The target was a globin domain-containing protein from Parachela: MGSKPSKSSSKSKEKNNTKSTADTNNQLPQQAAPAIDPRFPLTARDKFSLVKSWKTFSRNLESAGKEMLLKLFIEHPDMKDLFPKFKAKTPDQLRNDESFEEAALAHITPYDQAVQDSDNVDILLTNLKRVGRQHKTVPGFQESYFERMEKCLVFALQTTLADAYTENMERIYKIWISWTTEKIREGFRE

The starting binder was this nanobody, numbered sequentially along its chain: QVQLVETGGGLVQAGGSLRLSCVASGGTFIIIKMGWFRQAPGKERDFVAGIRWAQGKTYYQDSVKGRFTISRDNAKNTVYLQMNSLKPEDTAVYYCKAGLFIIGPELEPEQVWGRGTLVTVSS

Predicted structure:
């Protein structure tokens, strides 16, 4: 039996002296999602959906990461050259390579951590910007490369979630991924 | 370059507790996993506990389940081992091990060991 996570929750308080006919009196506070830090790119409802969907997606995080990183290498072979251990290996060889699994985990972990930190935007921003800064030391690495990864994550989500990757989930994921990518890029520029 | 530094070892009476810490530092890296191994005199180095950095999944050697708890502080690049109900059989040098992904001139996965910290449990 795992420990229950402690959620930071705050009630939305609306100070509206002129109420419409559709008011908040009909809502139960305990069923409302926690209030959202305004810096976060999703509504409370969409964040809840994101977290649930991500939990399904990341059931086997190693496999998800491998799908993402393999797609990157297939679409952008020049990215593979940044990884000396992988340059001469085929996609089939990489799928079974323990070092590739570690690299794949390294590349999906920032997104997984970002979902876990969705209730603490200060930590979330600090971590995302750190990811960007860390890549400043890689010779030849360009800011635009973070967008390449963005498309590969979408591919991995579509492939893994299949029918659960609905039109609504796609809208949510693209907002969140684009925002996440921009924060990483902001760190790269600092 | 990258180092793991263990602290928190020492002498404790049976039934007592100790908390080990291991900090990863030096260079630029992403932590994939961290864990603890131990080596008693004349024995091989044995796994004790591990944590996958993503999602925080933990693993324990059967002999320490329920007595030891591994945890992490992502912000400090630190893994902890809380050791309760210590027994003389737990006497060993405890080593931290990390699977890291190094972000440097080239992008490389690596395994790194700490220097170890001695835990002695007296009867």
């Amino acid at each position: 039996m795992g420990s229950k996570p402690s959620k930071s929750s705050s009630k939305s308080k609306e100070k509206n002296n002129t109420k419409s006919t559709a008011d908040t009196n009909n809502q139960l506070p305990q069923q409302a999602a926690p209030a959202i830090d305004p810096r976060f790119p999703l509504t409370a409802r969409d964040k809840f959906s994101l977290v649930k969907s991500w939990k399904t997606f990341s059931r086997n995080l190693e496999s998800a990461g491998k799908e993402m990183l393999l797609k990157l290498f297939i679409e952008h072979p020049d990215m593979k050259d940044l990884f000396p251990k992988f340059k001469a290996k085929t996609p089939d060889q990489l799928r079974n390579d323990e070092s590739f699994e570690e690299a794949a985990l390294a590349h999906i972990t920032p997104y997984d951590q970002a979902v876990q930190d969705s209730d603490n935007v200060d930590i979330l921003l600090t971590n995302l910007k750190r990811v960007g800064r860390q890549h400043k030391t890689v010779p030849g690495f360009q800011e635009s490369y973070f967008e390449r990864m963005e498309k590969c994550l979408v591919f991995a989500l579509q492939t893994t979630l299949a029918d659960a990757y609905t039109e609504n989930m796609e809208r949510i994921y693209k907002i969140w991924i684009s925002w996440t990518t921009e924060k990483i890029r902001e760190g790269f520029r600092e | 370059q990258v180092q793991l530094v263990e602290t928190g070892g020492g002498l404790v009476q049976a039934g007592g507790s100790l908390r080990l810490s291991c900090v990863a530092s030096g260079g630029t890296f992403i932590i994939i996993k961290m864990g603890w191994f131990r080596q008693a005199p004349g024995k091989e180095r044995d796994f004790v506990a591990g944590i996958r950095w993503a999602q925080g999944k933990t693993y324990y050697q059967d002999s320490v389940k329920g007595r030891f708890t591994i945890s992490r502080d992502n912000a400090k690049n630190t893994v902890y081992l809380q050791m309760n109900s210590l027994k003389p059989e737990d006497t060993a040098v405890y080593y931290c091990k990390a699977g890291l992904f190094i972000i440097g001139p080239e992008l490389e996965p690596e395994q790194v060991w700490g220097r170890g910290t001695l835990v002695t449990v007296s009867s």

Every structure and binding effect described here was predicted by computer, not measured.

Round 1 tried I103V in the binder's CDR3 loop, where Ile103 rested against target Gln134 and His135. The variant ranked lower than the starting design, which remained the incumbent. Val103 kept Gln134 but lost His135, and although binder Leu107 picked up target Val138, valine was probably a carbon too short for this spot.

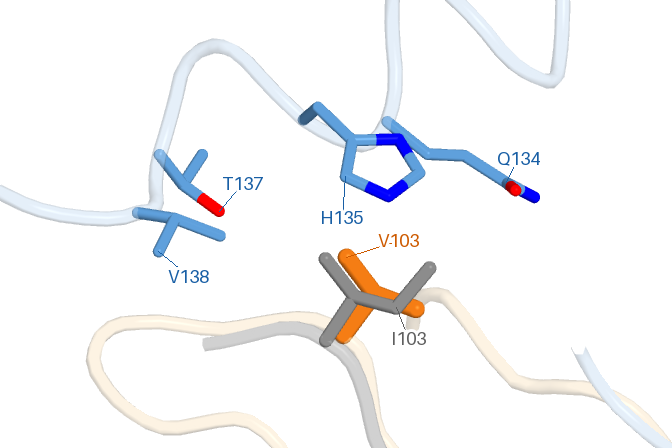
I103V beside target Gln134 and His135, with the old side chain in gray, the new one in orange and target residues in blue. Dashes in these pictures mark polar contacts in a single prediction; some don't hold up in repeat predictions, and the text doesn't count them.

Round 2 combined R52I/I103L, changing that same isoleucine along with CDR2's Arg52, which formed a salt bridge with target Glu62. The pair ranked about level with the incumbent and was not kept. In a shifted pose, Ile52 lay against target Glu62 and Leu105, while Leu103 touched only Gln134. Binder Lys57 took over the bridge to Glu62, and binder Lys33 switched from target Glu102 to Glu101, so the new pairings may have offset the losses.

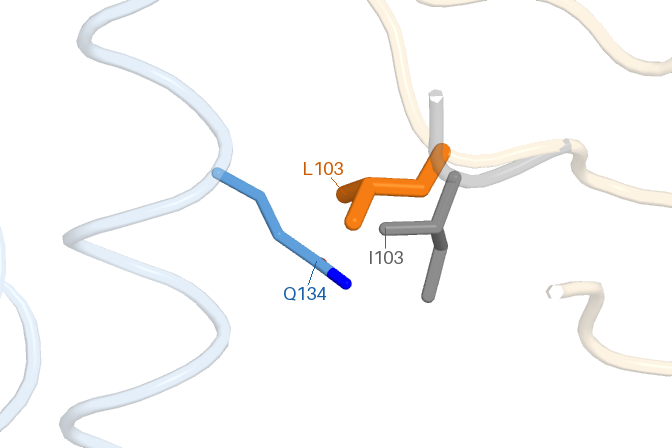
I103L near target Gln134, with the old binder laid onto the new pose.

In round 3, Q55E replaced a CDR2 glutamine that touched target Leu61 and hydrogen-bonded to Asp112 and the backbone of Ser58. This design was predicted to bind more weakly. Glu55 held no steady contact, probably because its charged side chain could not donate hydrogen bonds and was repelled by Asp112.

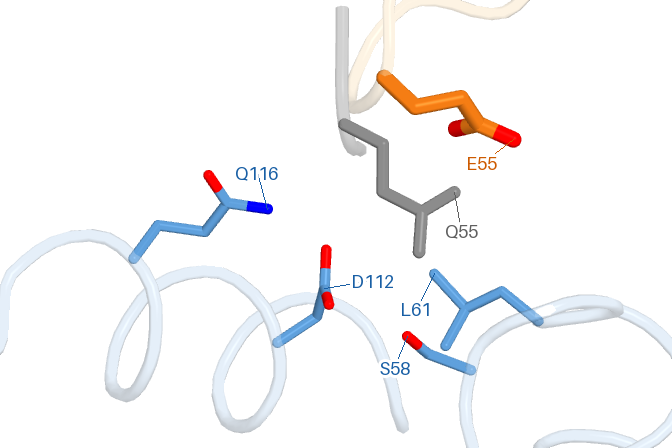
Q55E with target Ser58, Leu61 and Asp112.

Round 4 turned to CDR1 with F29N, at a phenylalanine that only grazed target Gln134. By the score, the variant was inferior. Asn29 brushed target Gln113, Asn127 and Arg130 as the pose moved, and binder Thr28, Ile30 and Phe101 each lost a contact while others formed. The phenylalanine may have mattered mainly as a support for its own loop.

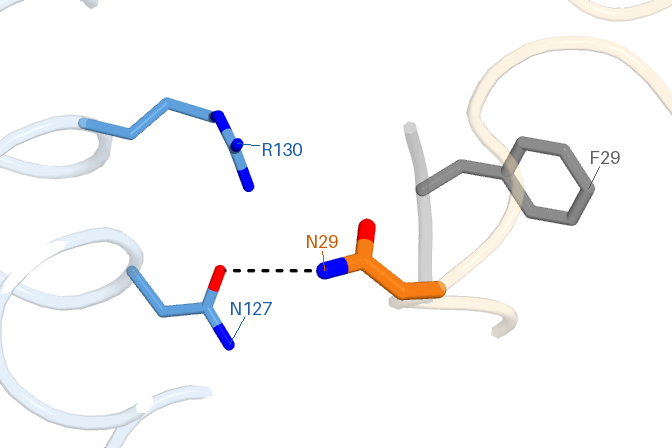
F29N near target Asn127 and Arg130, with the old binder laid onto the new pose.

Round 5 tested I103Q at the CDR3 isoleucine beside target Gln134 and His135. By the model, this variant was far less likely to bind. It could not be placed reliably on the target, leaving no contacts to interpret. Together with the valine result, this suggested that the site suited both the length and the nonpolar character of isoleucine.

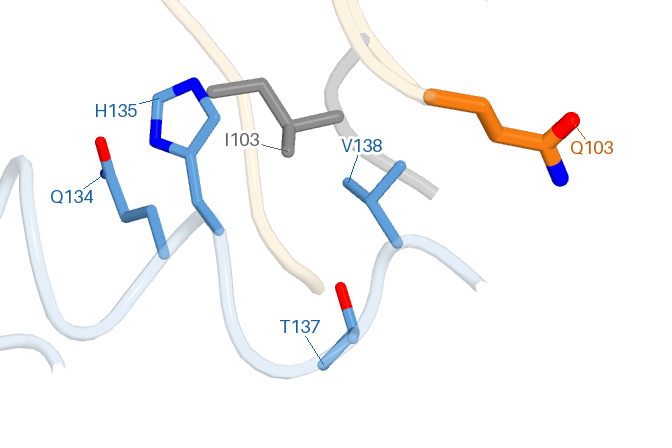
I103Q laid onto the earlier design's pose, near target Gln134, His135, Thr137 and Val138.

The swap in round 6 was I30L, at a CDR1 residue that sat against target Ala106. It ranked lower. Leu30 hardly reached the alanine, and a new contact between binder Leu107 and target Val138 did not compensate. Leucine and isoleucine differ only in where they branch, so shape was the likely cause.

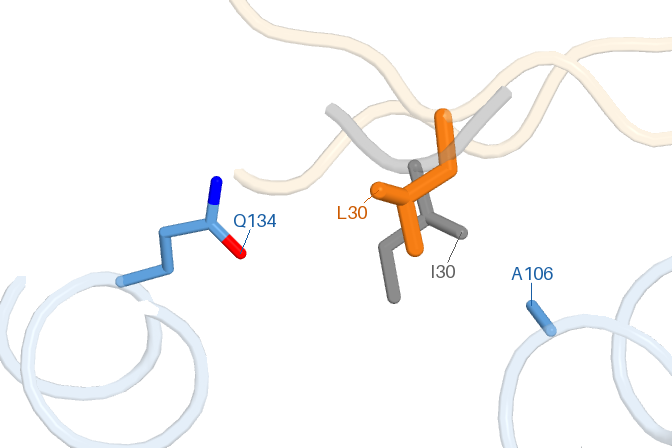
I30L with target Ala106 and Gln134.

Round 7 made I32V, trimming a CDR1 side chain that leaned on Leu105 and Ala106 in a target helix. The variant was predicted to bind more tightly and became the incumbent. Val32 kept both contacts and added target Glu102. Binder Arg52 and Pro109 gained target Leu105 and Phe86, respectively, while binder Gln55 left Leu61. The smaller side chain may have let the nanobody settle more comfortably against the helix.

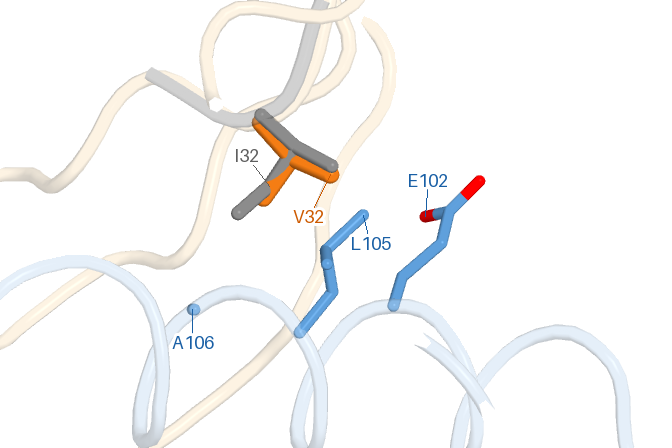
I32V beside target Glu102, Leu105 and Ala106.

In round 8, T28N exchanged one small polar CDR1 residue for another, at a spot touching target Gln134. Superior by the score, it was carried forward alongside I32V. Asn28 touched the same glutamine, so the contacts did not explain the gain.

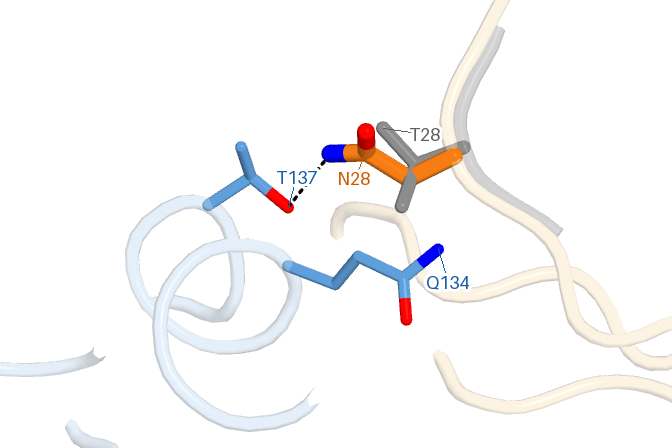
T28N near target Gln134 and Thr137.

Round 9 paired N28R/E108D, replacing the new asparagine next to target Gln134 and a CDR3 glutamate lying against target Pro84. The result was expected to be a far weaker binder. No trustworthy pose emerged. A bulky arginine may have crowded the Gln134 region, but its effect could not be separated from that of the shorter acid.

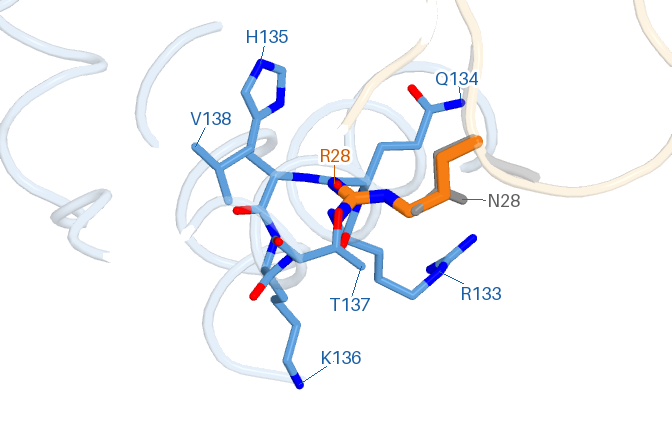
N28R laid onto the earlier design's pose, beside the target stretch from Arg133 to Val138.

Round 10 tried F101Q in CDR3, where the phenylalanine ring nestled among target Phe83, Ala103, Ala106 and His107. The model rated this variant less likely to bind. Gln101 retained only Ala106, and a polar amide was probably a poor match for this largely nonpolar patch.

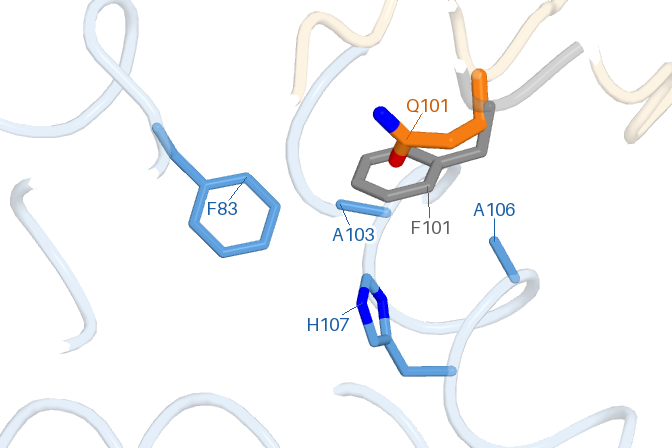
F101Q among target Phe83, Ala103, Ala106 and His107.

In round 11, P109V removed a CDR3 proline that touched target Lys85, Phe86 and Ser99 and hydrogen-bonded to Lys85 through its backbone. The design ranked higher and took over as the incumbent. Val109 traded all those contacts for one with target Glu102, while binder Leu107 gained target Val138 and binder Glu108 lost Pro84. Release from proline's rigid ring may have let the loop sit more favorably, since the contacts alone offered no clear reason.

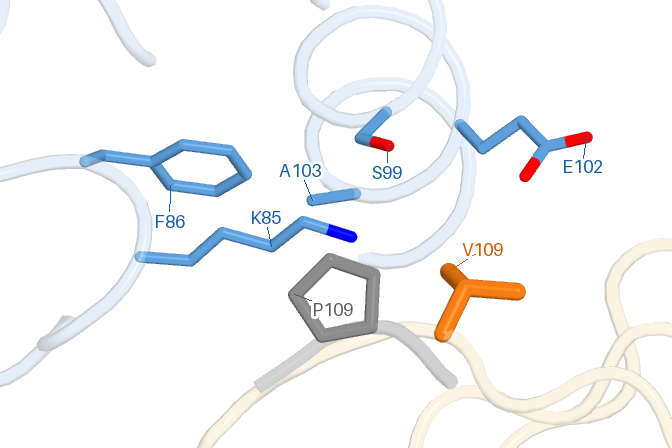
P109V with target Lys85, Phe86, Ser99 and Glu102.

Round 12 brought E106D, shortening a CDR3 glutamate that only skimmed target Pro84. Predicted binding was essentially unchanged, and the incumbent stayed. Asp106 made the same faint contact, suggesting that the acid's length mattered little here.

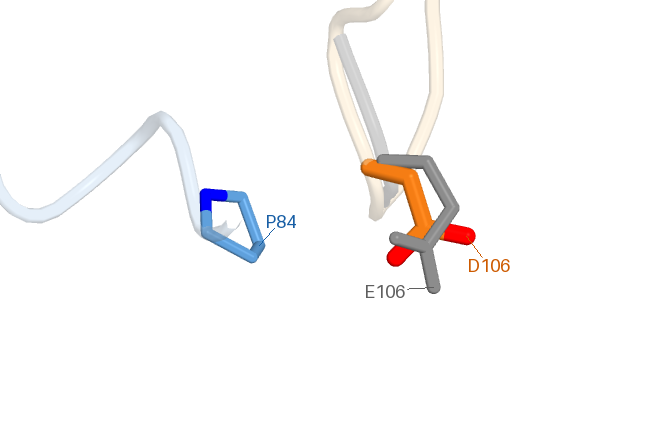
E106D beside target Pro84.

Round 13 revisited CDR1 with I30F, where the incumbent's isoleucine now lay against target Ala106, Thr109 and Pro110. This variant was far inferior by the score. Phe30 kept Thr109 and Pro110 and reached target Gln113 and Val131, but left Ala106. The pose shifted, and despite some new contacts, binder Asn28 lost target Gln134, Arg52 lost Leu105, and Gln55 lost its hydrogen bond to Asp112. The large ring probably pushed the nanobody out of position.

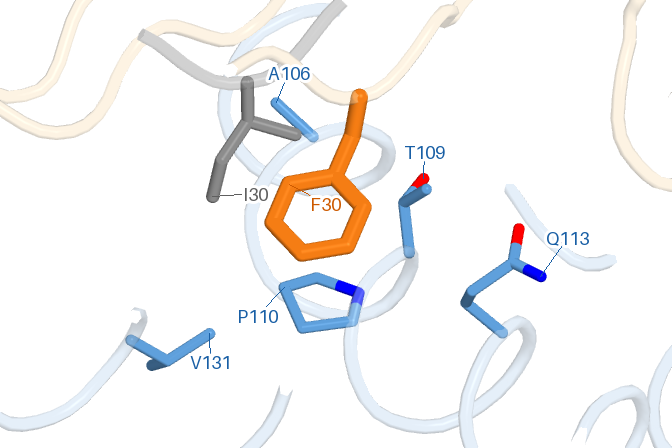
I30F with target Ala106, Thr109, Pro110, Gln113 and Val131.

Round 14 made two CDR3 swaps, G99T/F101L. Gly99 had no stable contact, whereas Phe101 still sat among target Phe83, Ala103, Ala106 and His107. Expected to be a stronger binder, the variant became the incumbent. Thr99 met target Glu102, and Leu101 kept only Ala106. Elsewhere, binder Asn28 gained a hydrogen bond to the backbone of target Gln134, Ala54 met Asp112 and Gln55 settled against Ser58, while Leu107 lost Val138. Threonine may have filled a gap while leucine, unlike the earlier glutamine, kept position 101 nonpolar, but neither swap was tested alone.

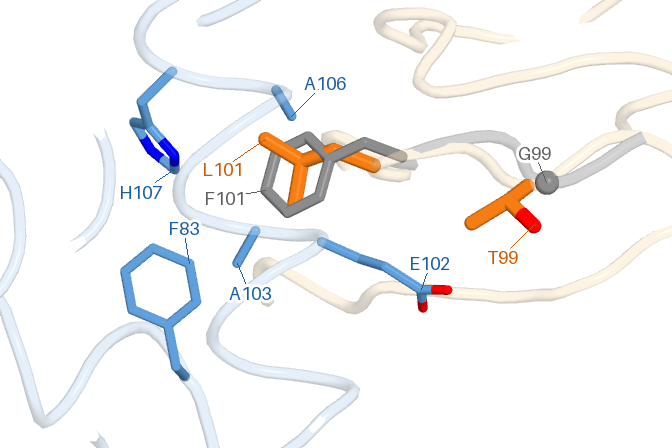
G99T/F101L with target Phe83, Glu102, Ala103, Ala106 and His107.

Round 15 tested L107F/V109G, also in CDR3. Leu107 touched target Leu82 and Phe83 and shared a backbone hydrogen bond with Leu82, while Val109 rested on target Glu102 and Ala103. The pair was predicted to bind more weakly and was dropped. Phe107 kept the leucine's contacts and added target His135 and Val138, but Gly109 merely brushed Lys85, and binder Val32 lost target Ala106. Losing the valine's packing may have outweighed the ring's added reach, though either swap could have been responsible.

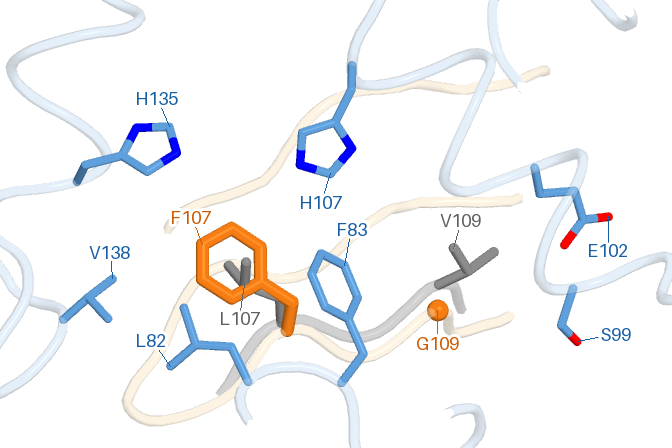
L107F/V109G with target Leu82, Phe83, Glu102, His135 and Val138.

The best design overall came from round 14. It carried T28N/I32V/G99T/F101L/P109V, had a confidently modelled interface and ranked far higher than the start.

Its sequence was: QVQLVETGGGLVQAGGSLRLSCVASGGNFIIVKMGWFRQAPGKERDFVAGIRWAQGKTYYQDSVKGRFTISRDNAKNTVYLQMNSLKPEDTAVYYCKATLLIIGPELEVEQVWGRGTLVTVSS

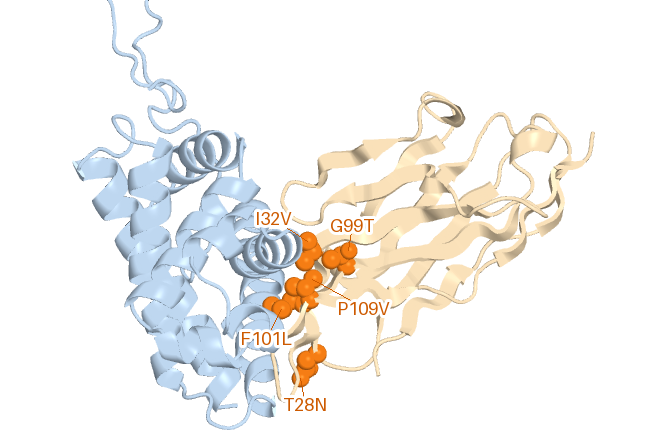
The whole final complex, with the target in pale blue, the binder in pale orange and the side chains that differ from the start as orange spheres.

Against this target, the predictions favored modestly sized side chains along the helix bearing Glu102, Leu105 and Ala106. On the binder, that meant isoleucine at 30, valines at 32 and 109, and threonine at 99 paired with leucine at 101. Further nonpolar contacts came from binder Ile103 against target Gln134 and His135, and from binder Leu107 against target Leu82 and Phe83.

Polar partners completed the favored interface. Binder Lys33 and Arg52 formed salt bridges with target Glu102 and Glu62, respectively. The neutral amide of binder Gln55 hydrogen-bonded to target Ser58 and Asp112, and binder Asn28 did the same with target Gln134 and Thr137.

The predictions argued against an acid at binder position 55, leucine or especially phenylalanine at 30, asparagine at 29, valine at 103, and glutamine at 101 or 103. N28R/E108D and L107F/V109G were disfavored as pairs. Overall, they rewarded a close match of shape and polarity over added bulk.